Design review: a minibinder against a bacterial plasmid stabilization protein

The starting design was an 88-residue helical minibinder that rested against its target, a bacterial plasmid stabilization protein, through its first and fourth helices. All structures and binding outcomes here were predictions, with no measured affinity behind them.

Target sequence: MAYNVFFVPEAQAELDEAYLYYEQQQKGLGKIFVEAIRKTQNRICRFPSAWQPLSINTRRALVSRFPFGVIYFVDEDEIIIIAIAHLHRKPFYWIGRGDERAEP

Starting binder sequence: MERDELSERLTRLLWRLYKKLFRESPRGSLSFKYGSPASEEEKRRKLESFRRRAERAKEEIPDLPEADQPVAMILYRSIIRDIAEAAQ

On binder helix 1, Trp15 lay across the target's strand residues Phe6, Phe73, Asp75 and Ile80. Binder Arg12, Arg16 and Lys19 formed salt bridges with target Asp75 and Glu78, while binder Ser7 and Thr11 hydrogen-bonded to Asn57 in a target loop. On helix 4, binder Val71 nestled against target Thr58, Ile82 and Phe92, and the helix continued past target Pro9 and Glu10. Every replacement below was made in the binder, and the parent means the leading design at the time.

Round 1. R16K+D68N scored below the parent. Binder Arg16 on helix 1 had paired with target Asp75, and binder Asp68 on helix 4 had hydrogen-bonded to target Ser55. The variant could not be placed reliably, so its contacts were unknown. Lysine kept the charge with a different reach and asparagine removed a charge, but neither could be singled out. Both were dropped.

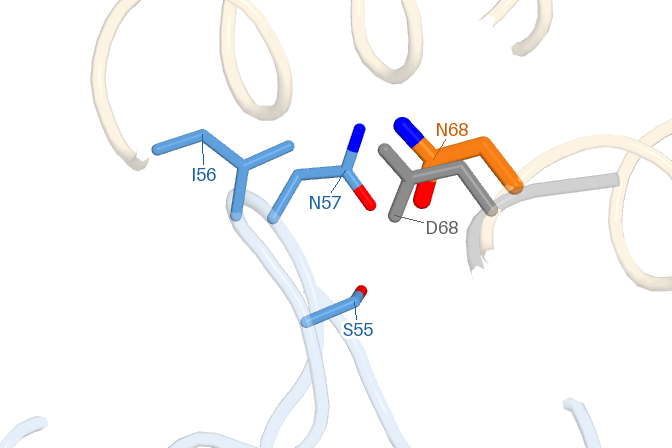
D68N near target Ser55, Ile56 and Asn57, with the variant laid onto the parent's pose, the old side chain gray, the new one orange and target residues blue. Each close-up shows one of several predicted models, with close polar atoms joined by dashes; only those that persist from model to model count as bonds in the text.

Round 2. E8K+V71E ranked lower and was discarded. Binder Glu8 on helix 1 had only grazed target Asn57, whereas binder Val71 had been surrounded by target Thr58, Ile82 and Phe92. No dependable binding mode emerged. Burying a carboxylate in that largely nonpolar patch was a plausible cost, although the charge reversal at position 8 may also have mattered.

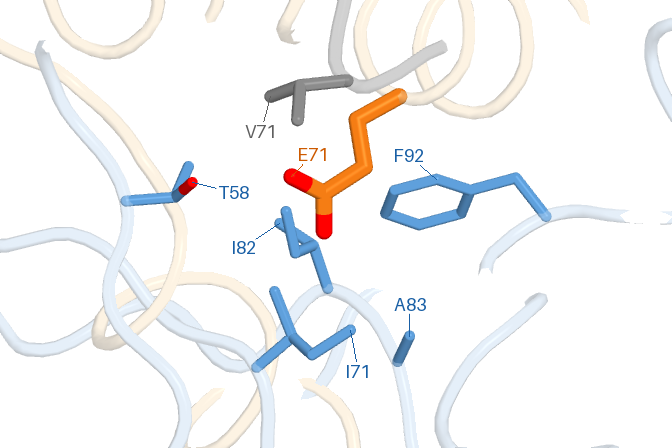
V71E among target Thr58, Ile82 and Phe92, with the variant laid onto the parent's pose.

Round 3. E8I+I80W brought a predicted gain and became the parent. Where binder Glu8 had brushed target Asn57, Ile8 leaned on target Ile56, giving that hydrophobic loop residue a partner of its own kind. Binder position 80, on helix 4, had no lasting contact with the target as either isoleucine or tryptophan. The new contact pointed toward Ile8, but an indirect contribution from Trp80 could not be excluded.

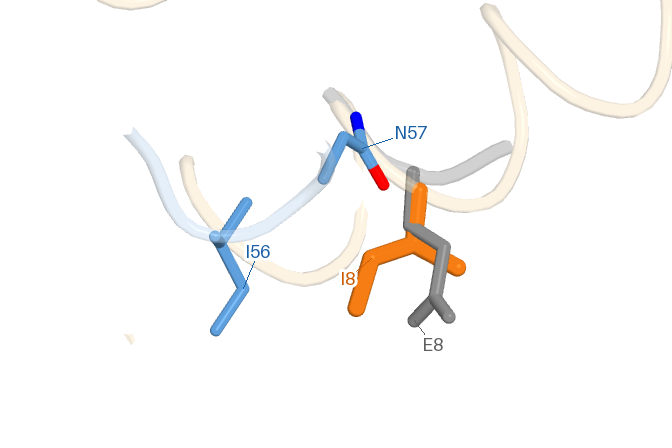
E8I beside target Ile56 and Asn57.

Round 4. K19R scored level with the parent, and the lysine stayed. On helix 1, binder Lys19 had rested against target Glu78 and formed a salt bridge with it. Arginine bridged to both Glu76 and Glu78, and binder Arg23 picked up contact with target Phe6. Either positive residue seemed to suit this acidic edge, perhaps because an additional exposed ion pair adds little in water.

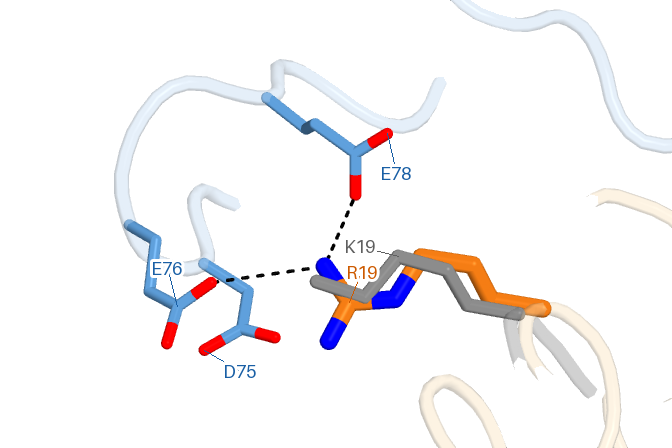
K19R near target Asp75, Glu76 and Glu78.

Round 5. T11V produced a large predicted gain and was carried forward. Binder Thr11 on helix 1 had hydrogen-bonded to target Asn57 while touching Phe73. Valine, similar in shape but with a methyl in place of the hydroxyl, fitted against both. Binder Arg12 also gained hydrogen bonds to target Asn57 and the Val74 backbone and settled against Asp75, while binder Asp4 lost touch with target Ile56. A nonpolar group beside the aromatic ring was apparently worth more than threonine's hydrogen bond.

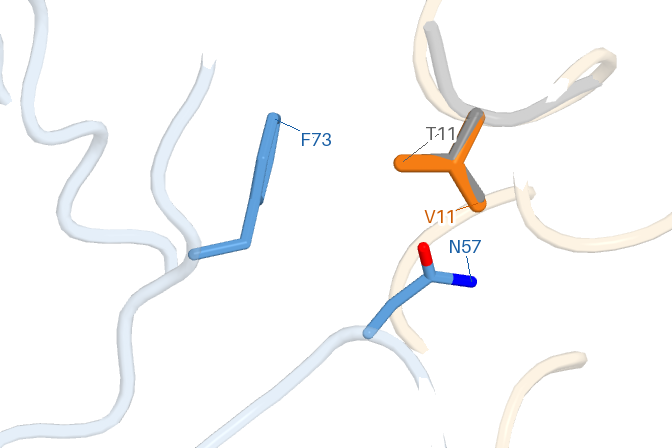
T11V beside target Asn57 and Phe73.

Round 6. R12V fell far below the parent and was rejected. Binder Arg12 had reached from helix 1 to target Asn57, the Val74 backbone and Asp75, with which it formed a salt bridge. Valine scarcely reached Asp75. On helix 4, binder Ala67 and Asp68 also lost their close fit to target Ser55 and Asn57, respectively. A short, uncharged, branched side chain seemed poorly matched to this acidic surface.

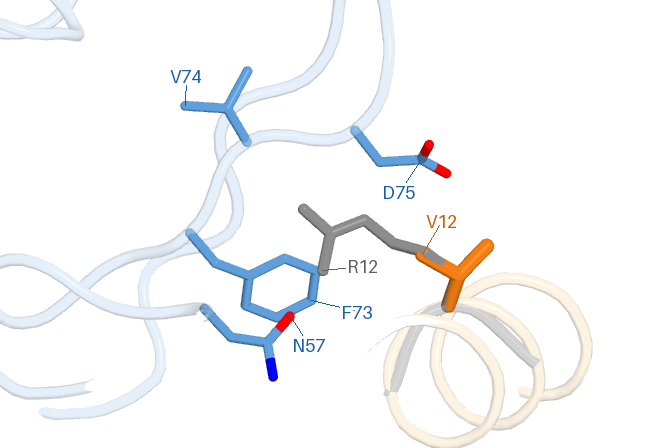
R12V near target Asn57, Phe73, Val74 and Asp75.

Round 7. I8Y+R16Y gave a predicted loss, so neither was kept. Binder Tyr8 gave up isoleucine's contact with target Ile56 and only skimmed Asn57. Binder Tyr16 made no persistent contact where arginine had bridged to target Asp75 and Glu76. Binder Asp4 returned to Ile56, but helix 4 lost contacts with target Ser55, Glu10 and Pro9. Each tyrosine removed a chemically well-matched interaction, and either could have caused the decline.

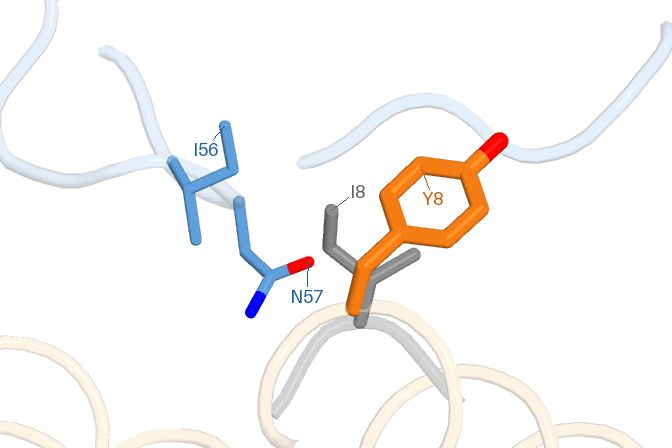
I8Y beside target Ile56 and Asn57.

Round 8. R77P+R81A ranked far lower and was set aside. On helix 4, binder Arg77 had formed a salt bridge with target Glu10 and touched Ile95, while binder Arg81 had lain against target Pro9. The variant had no trustworthy placement on the target. Proline may have disrupted the helix, since it cannot donate a backbone hydrogen bond, but the loss of the long, charged side chains offered another explanation.

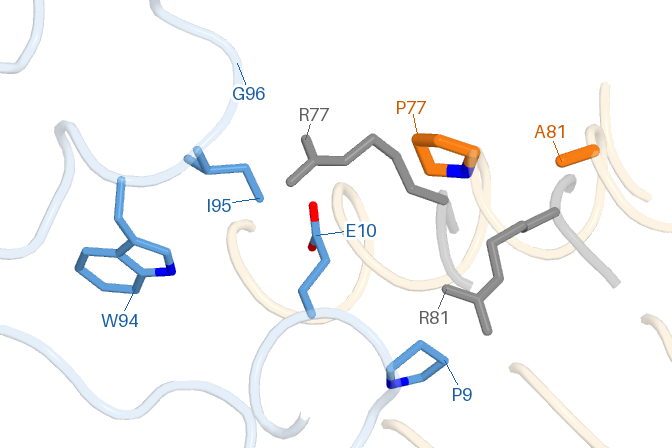
R77P+R81A near target Pro9, Glu10 and Ile95, with the variant laid onto the parent's pose.

Round 9. With Y18R+E66I the design scored below the parent, which was retained. Binder Tyr18 on helix 1 had covered target Phe6 and Pro9, but arginine made only glancing contact with Pro9. On helix 4, binder Ile66 reached target Arg97, where glutamate had held no regular contact, while binder Ala67 and Pro70 lost target Ser55 and Phe92. Removing an aromatic ring from a nonpolar patch was a likely cost, though it was not tested alone.

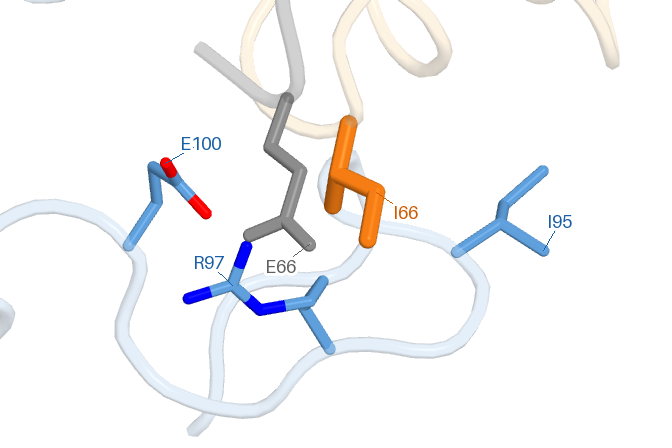
E66I near target Ile95, Arg97 and Glu100.

Round 10. F22R ranked higher and became the parent. Binder Phe22, late in helix 1, had not engaged the target consistently, whereas Arg22 lay against target Phe6. Arginine's long chain and flat, charged tip can rest on an aromatic ring while staying partly in water, which may have suited this spot. The gain came despite binder Ala67, Met73 and Ile74 losing contact with target Ser55, Ile95 and Glu10, respectively.

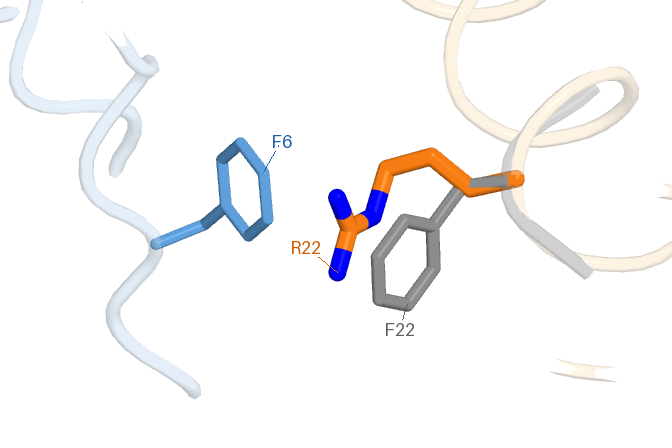
F22R beside target Phe6.

Round 11. I8L left the ranking essentially unchanged, and isoleucine was retained. Binder Leu8 rested against target Ile56 just as Ile8 had. The position appeared to accept a medium-sized aliphatic side chain with either branching pattern.

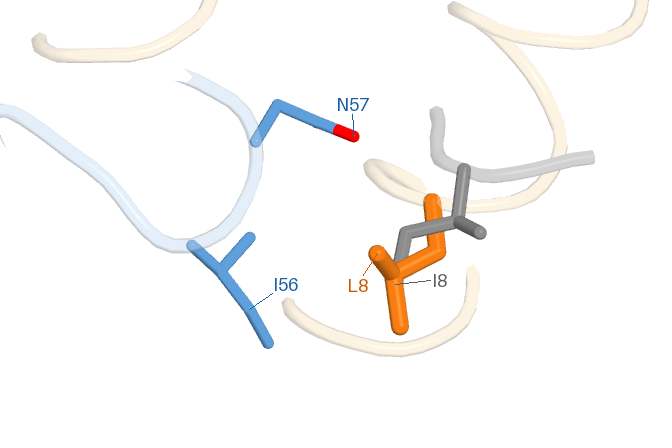
I8L beside target Ile56 and Asn57.

Round 12. R12K scored about even with the parent, which kept its arginine. Binder Lys12 lacked the hydrogen bonds to target Asn57 and Val74 and the salt bridge to Asp75, which it only grazed. The contacts therefore did not explain the tie. Set beside round 6, it suggested that a long, positive, helix-friendly residue mattered more here than arginine's particular bonds.

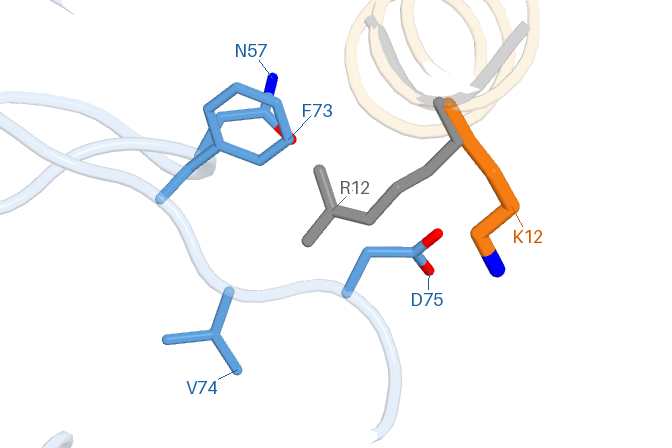
R12K near target Asn57, Phe73, Val74 and Asp75.

Round 13. W15M+D68Q caused a large predicted loss and was dropped. Binder Trp15 had spanned target Phe6, Phe73, Asp75, Glu78 and Ile80 and hydrogen-bonded to Glu78. Binder Asp68 had hydrogen-bonded to target Ser55 and Asn57. The variant's position on the target was too uncertain to interpret. Methionine lacks the indole's breadth and its hydrogen-bond donor, making it a natural suspect, but Asp68 had also been replaced in round 1, with a similarly uncertain placement.

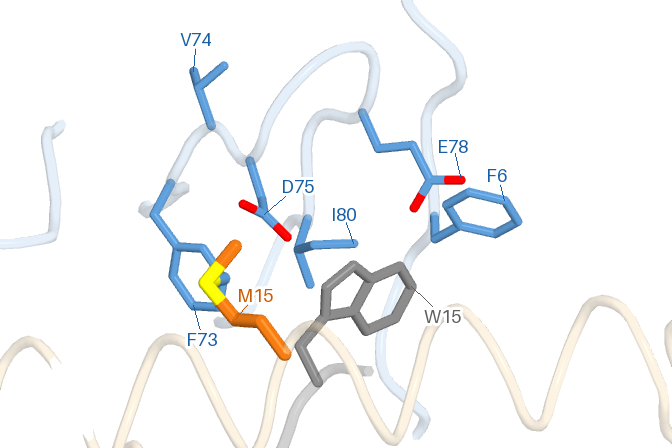
W15M near target Phe6, Phe73, Asp75, Glu78 and Ile80, with the variant laid onto the parent's pose.

Round 14. S7E scored far below the parent and was not adopted. Binder Ser7, early in helix 1, had hydrogen-bonded to target Asn57, including through the backbone. Glutamate kept no stable contact, and binder Arg12 lost its own bond to Asn57. The close approach to this loop probably called for a small polar residue, with little room for a longer, charged one.

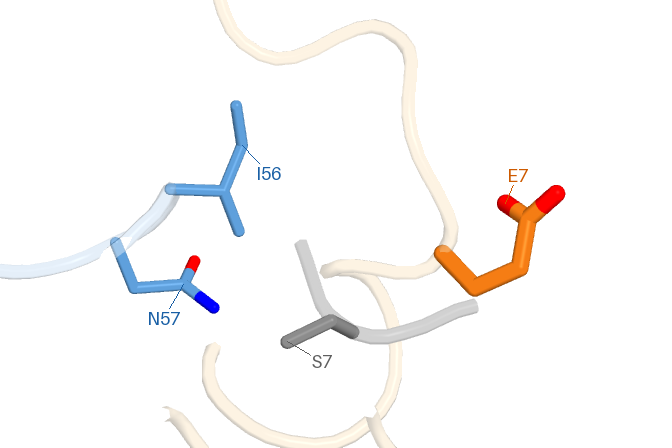
S7E beside target Ile56 and Asn57.

Round 15. I74Y ranked much lower, and the parent stood. Binder Ile74 on helix 4 had touched target Val8. Tyrosine kept that contact, reached Glu10 and Trp94, and hydrogen-bonded to Glu10. Binder Val71 also gained contact with Trp94, and binder Arg81 a salt bridge to Glu10. On helix 1, however, Arg12 lost its bonds to target Asn57 and Val74 and its fit against Asp75. Because lysine had managed without those, they were an incomplete explanation; the bulkier ring may have shifted how the whole binder sat.

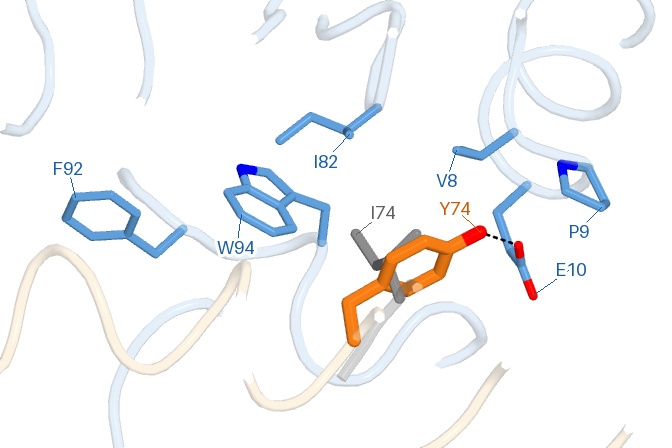
I74Y among target Val8, Glu10, Phe92 and Trp94.

Round 16. A38I made no appreciable difference to the ranking and was not carried forward. Binder position 38 lay on helix 3, clear of the target as either alanine or isoleucine, so the added hydrophobic bulk had no target surface to meet.

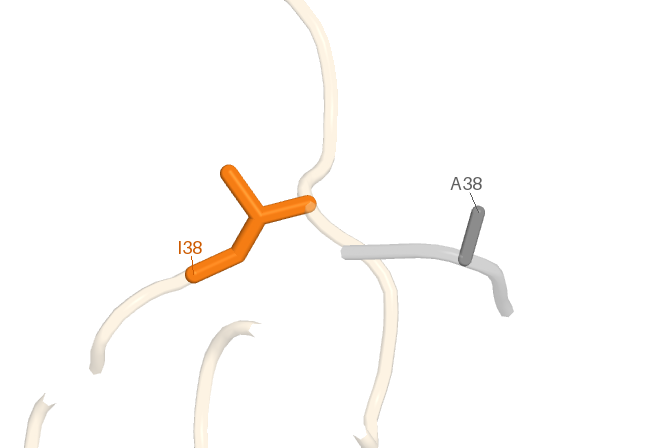
A38I, with the old binder laid onto the new pose and no target residue close enough to draw.

Round 17. For V11N the predicted loss was large, and valine stayed. Binder Asn11 still touched target Phe73 and formed a hydrogen bond to Asn57, as threonine once had. Binder Ser7 and Arg12 each lost a hydrogen bond to Asn57, and Arg12 also lost the Val74 backbone. New contacts from binder Ile8, Val71 and Ile74 did not compensate. Both polar residues tried here scored far below valine, suggesting that position 11 did best as a nonpolar contact that left Asn57 free for its neighbors.

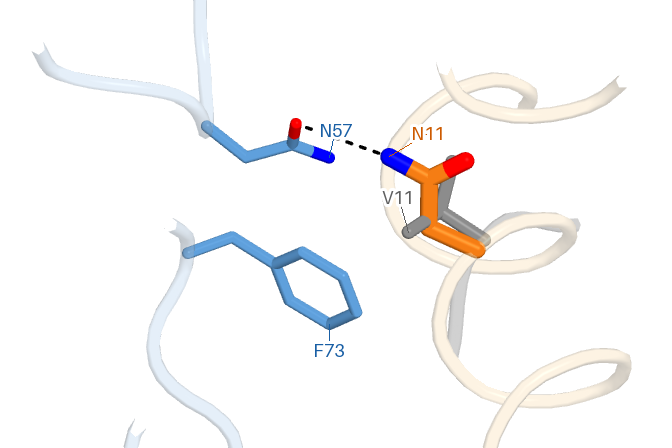
V11N beside target Asn57 and Phe73.

The best design overall came from round 10 and carried E8I+T11V+F22R+I80W. It ranked far above the starting design, with a confidently predicted interface.

Final binder sequence: MERDELSIRLVRLLWRLYKKLRRESPRGSLSFKYGSPASEEEKRRKLESFRRRAERAKEEIPDLPEADQPVAMILYRSIWRDIAEAAQ

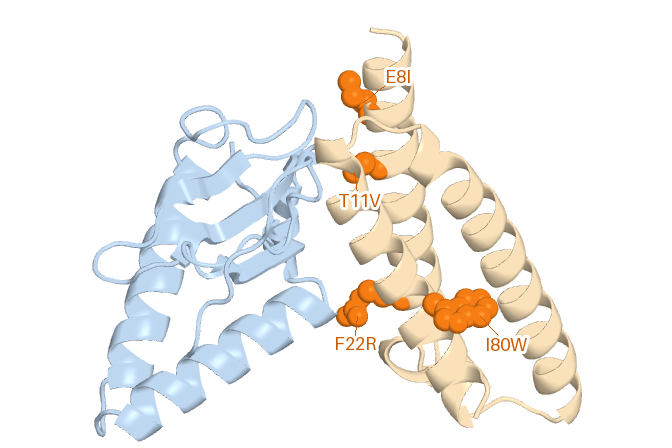
The whole final complex, with the target pale blue, the binder pale orange and the side chains that differ from the start as orange spheres.

For this target, the predictions favored a nonpolar center with polar and positive residues around it. On binder helix 1, the clearest preferences were a small polar Ser7 at target Asn57, a nonpolar Val11 against Phe73, arginine or lysine at position 12 near Asp75, and Arg22 on Phe6. Isoleucine and leucine served equally at binder position 8 against target Ile56, as did lysine and arginine at position 19 by Glu78. On helix 4, a compact Ile74 was favored beside target Val8.

Other positions were changed only in pairs, so their support was less direct. The predictions favored keeping the binder's aromatic Trp15 and Tyr18 around target Phe6, Arg16 toward the acidic edge, Asp68 at the Ser55 and Asn57 loop, nonpolar Val71 by Ile82, and Arg77 and Arg81 by Glu10 and Pro9. They disfavored a long acidic residue at binder position 7, polar residues at 11, valine at 12 and a bulky aromatic at 74, and cautioned against charge at 71 or proline within helix 4. Added hydrogen bonds and salt bridges did not by themselves raise predicted binding.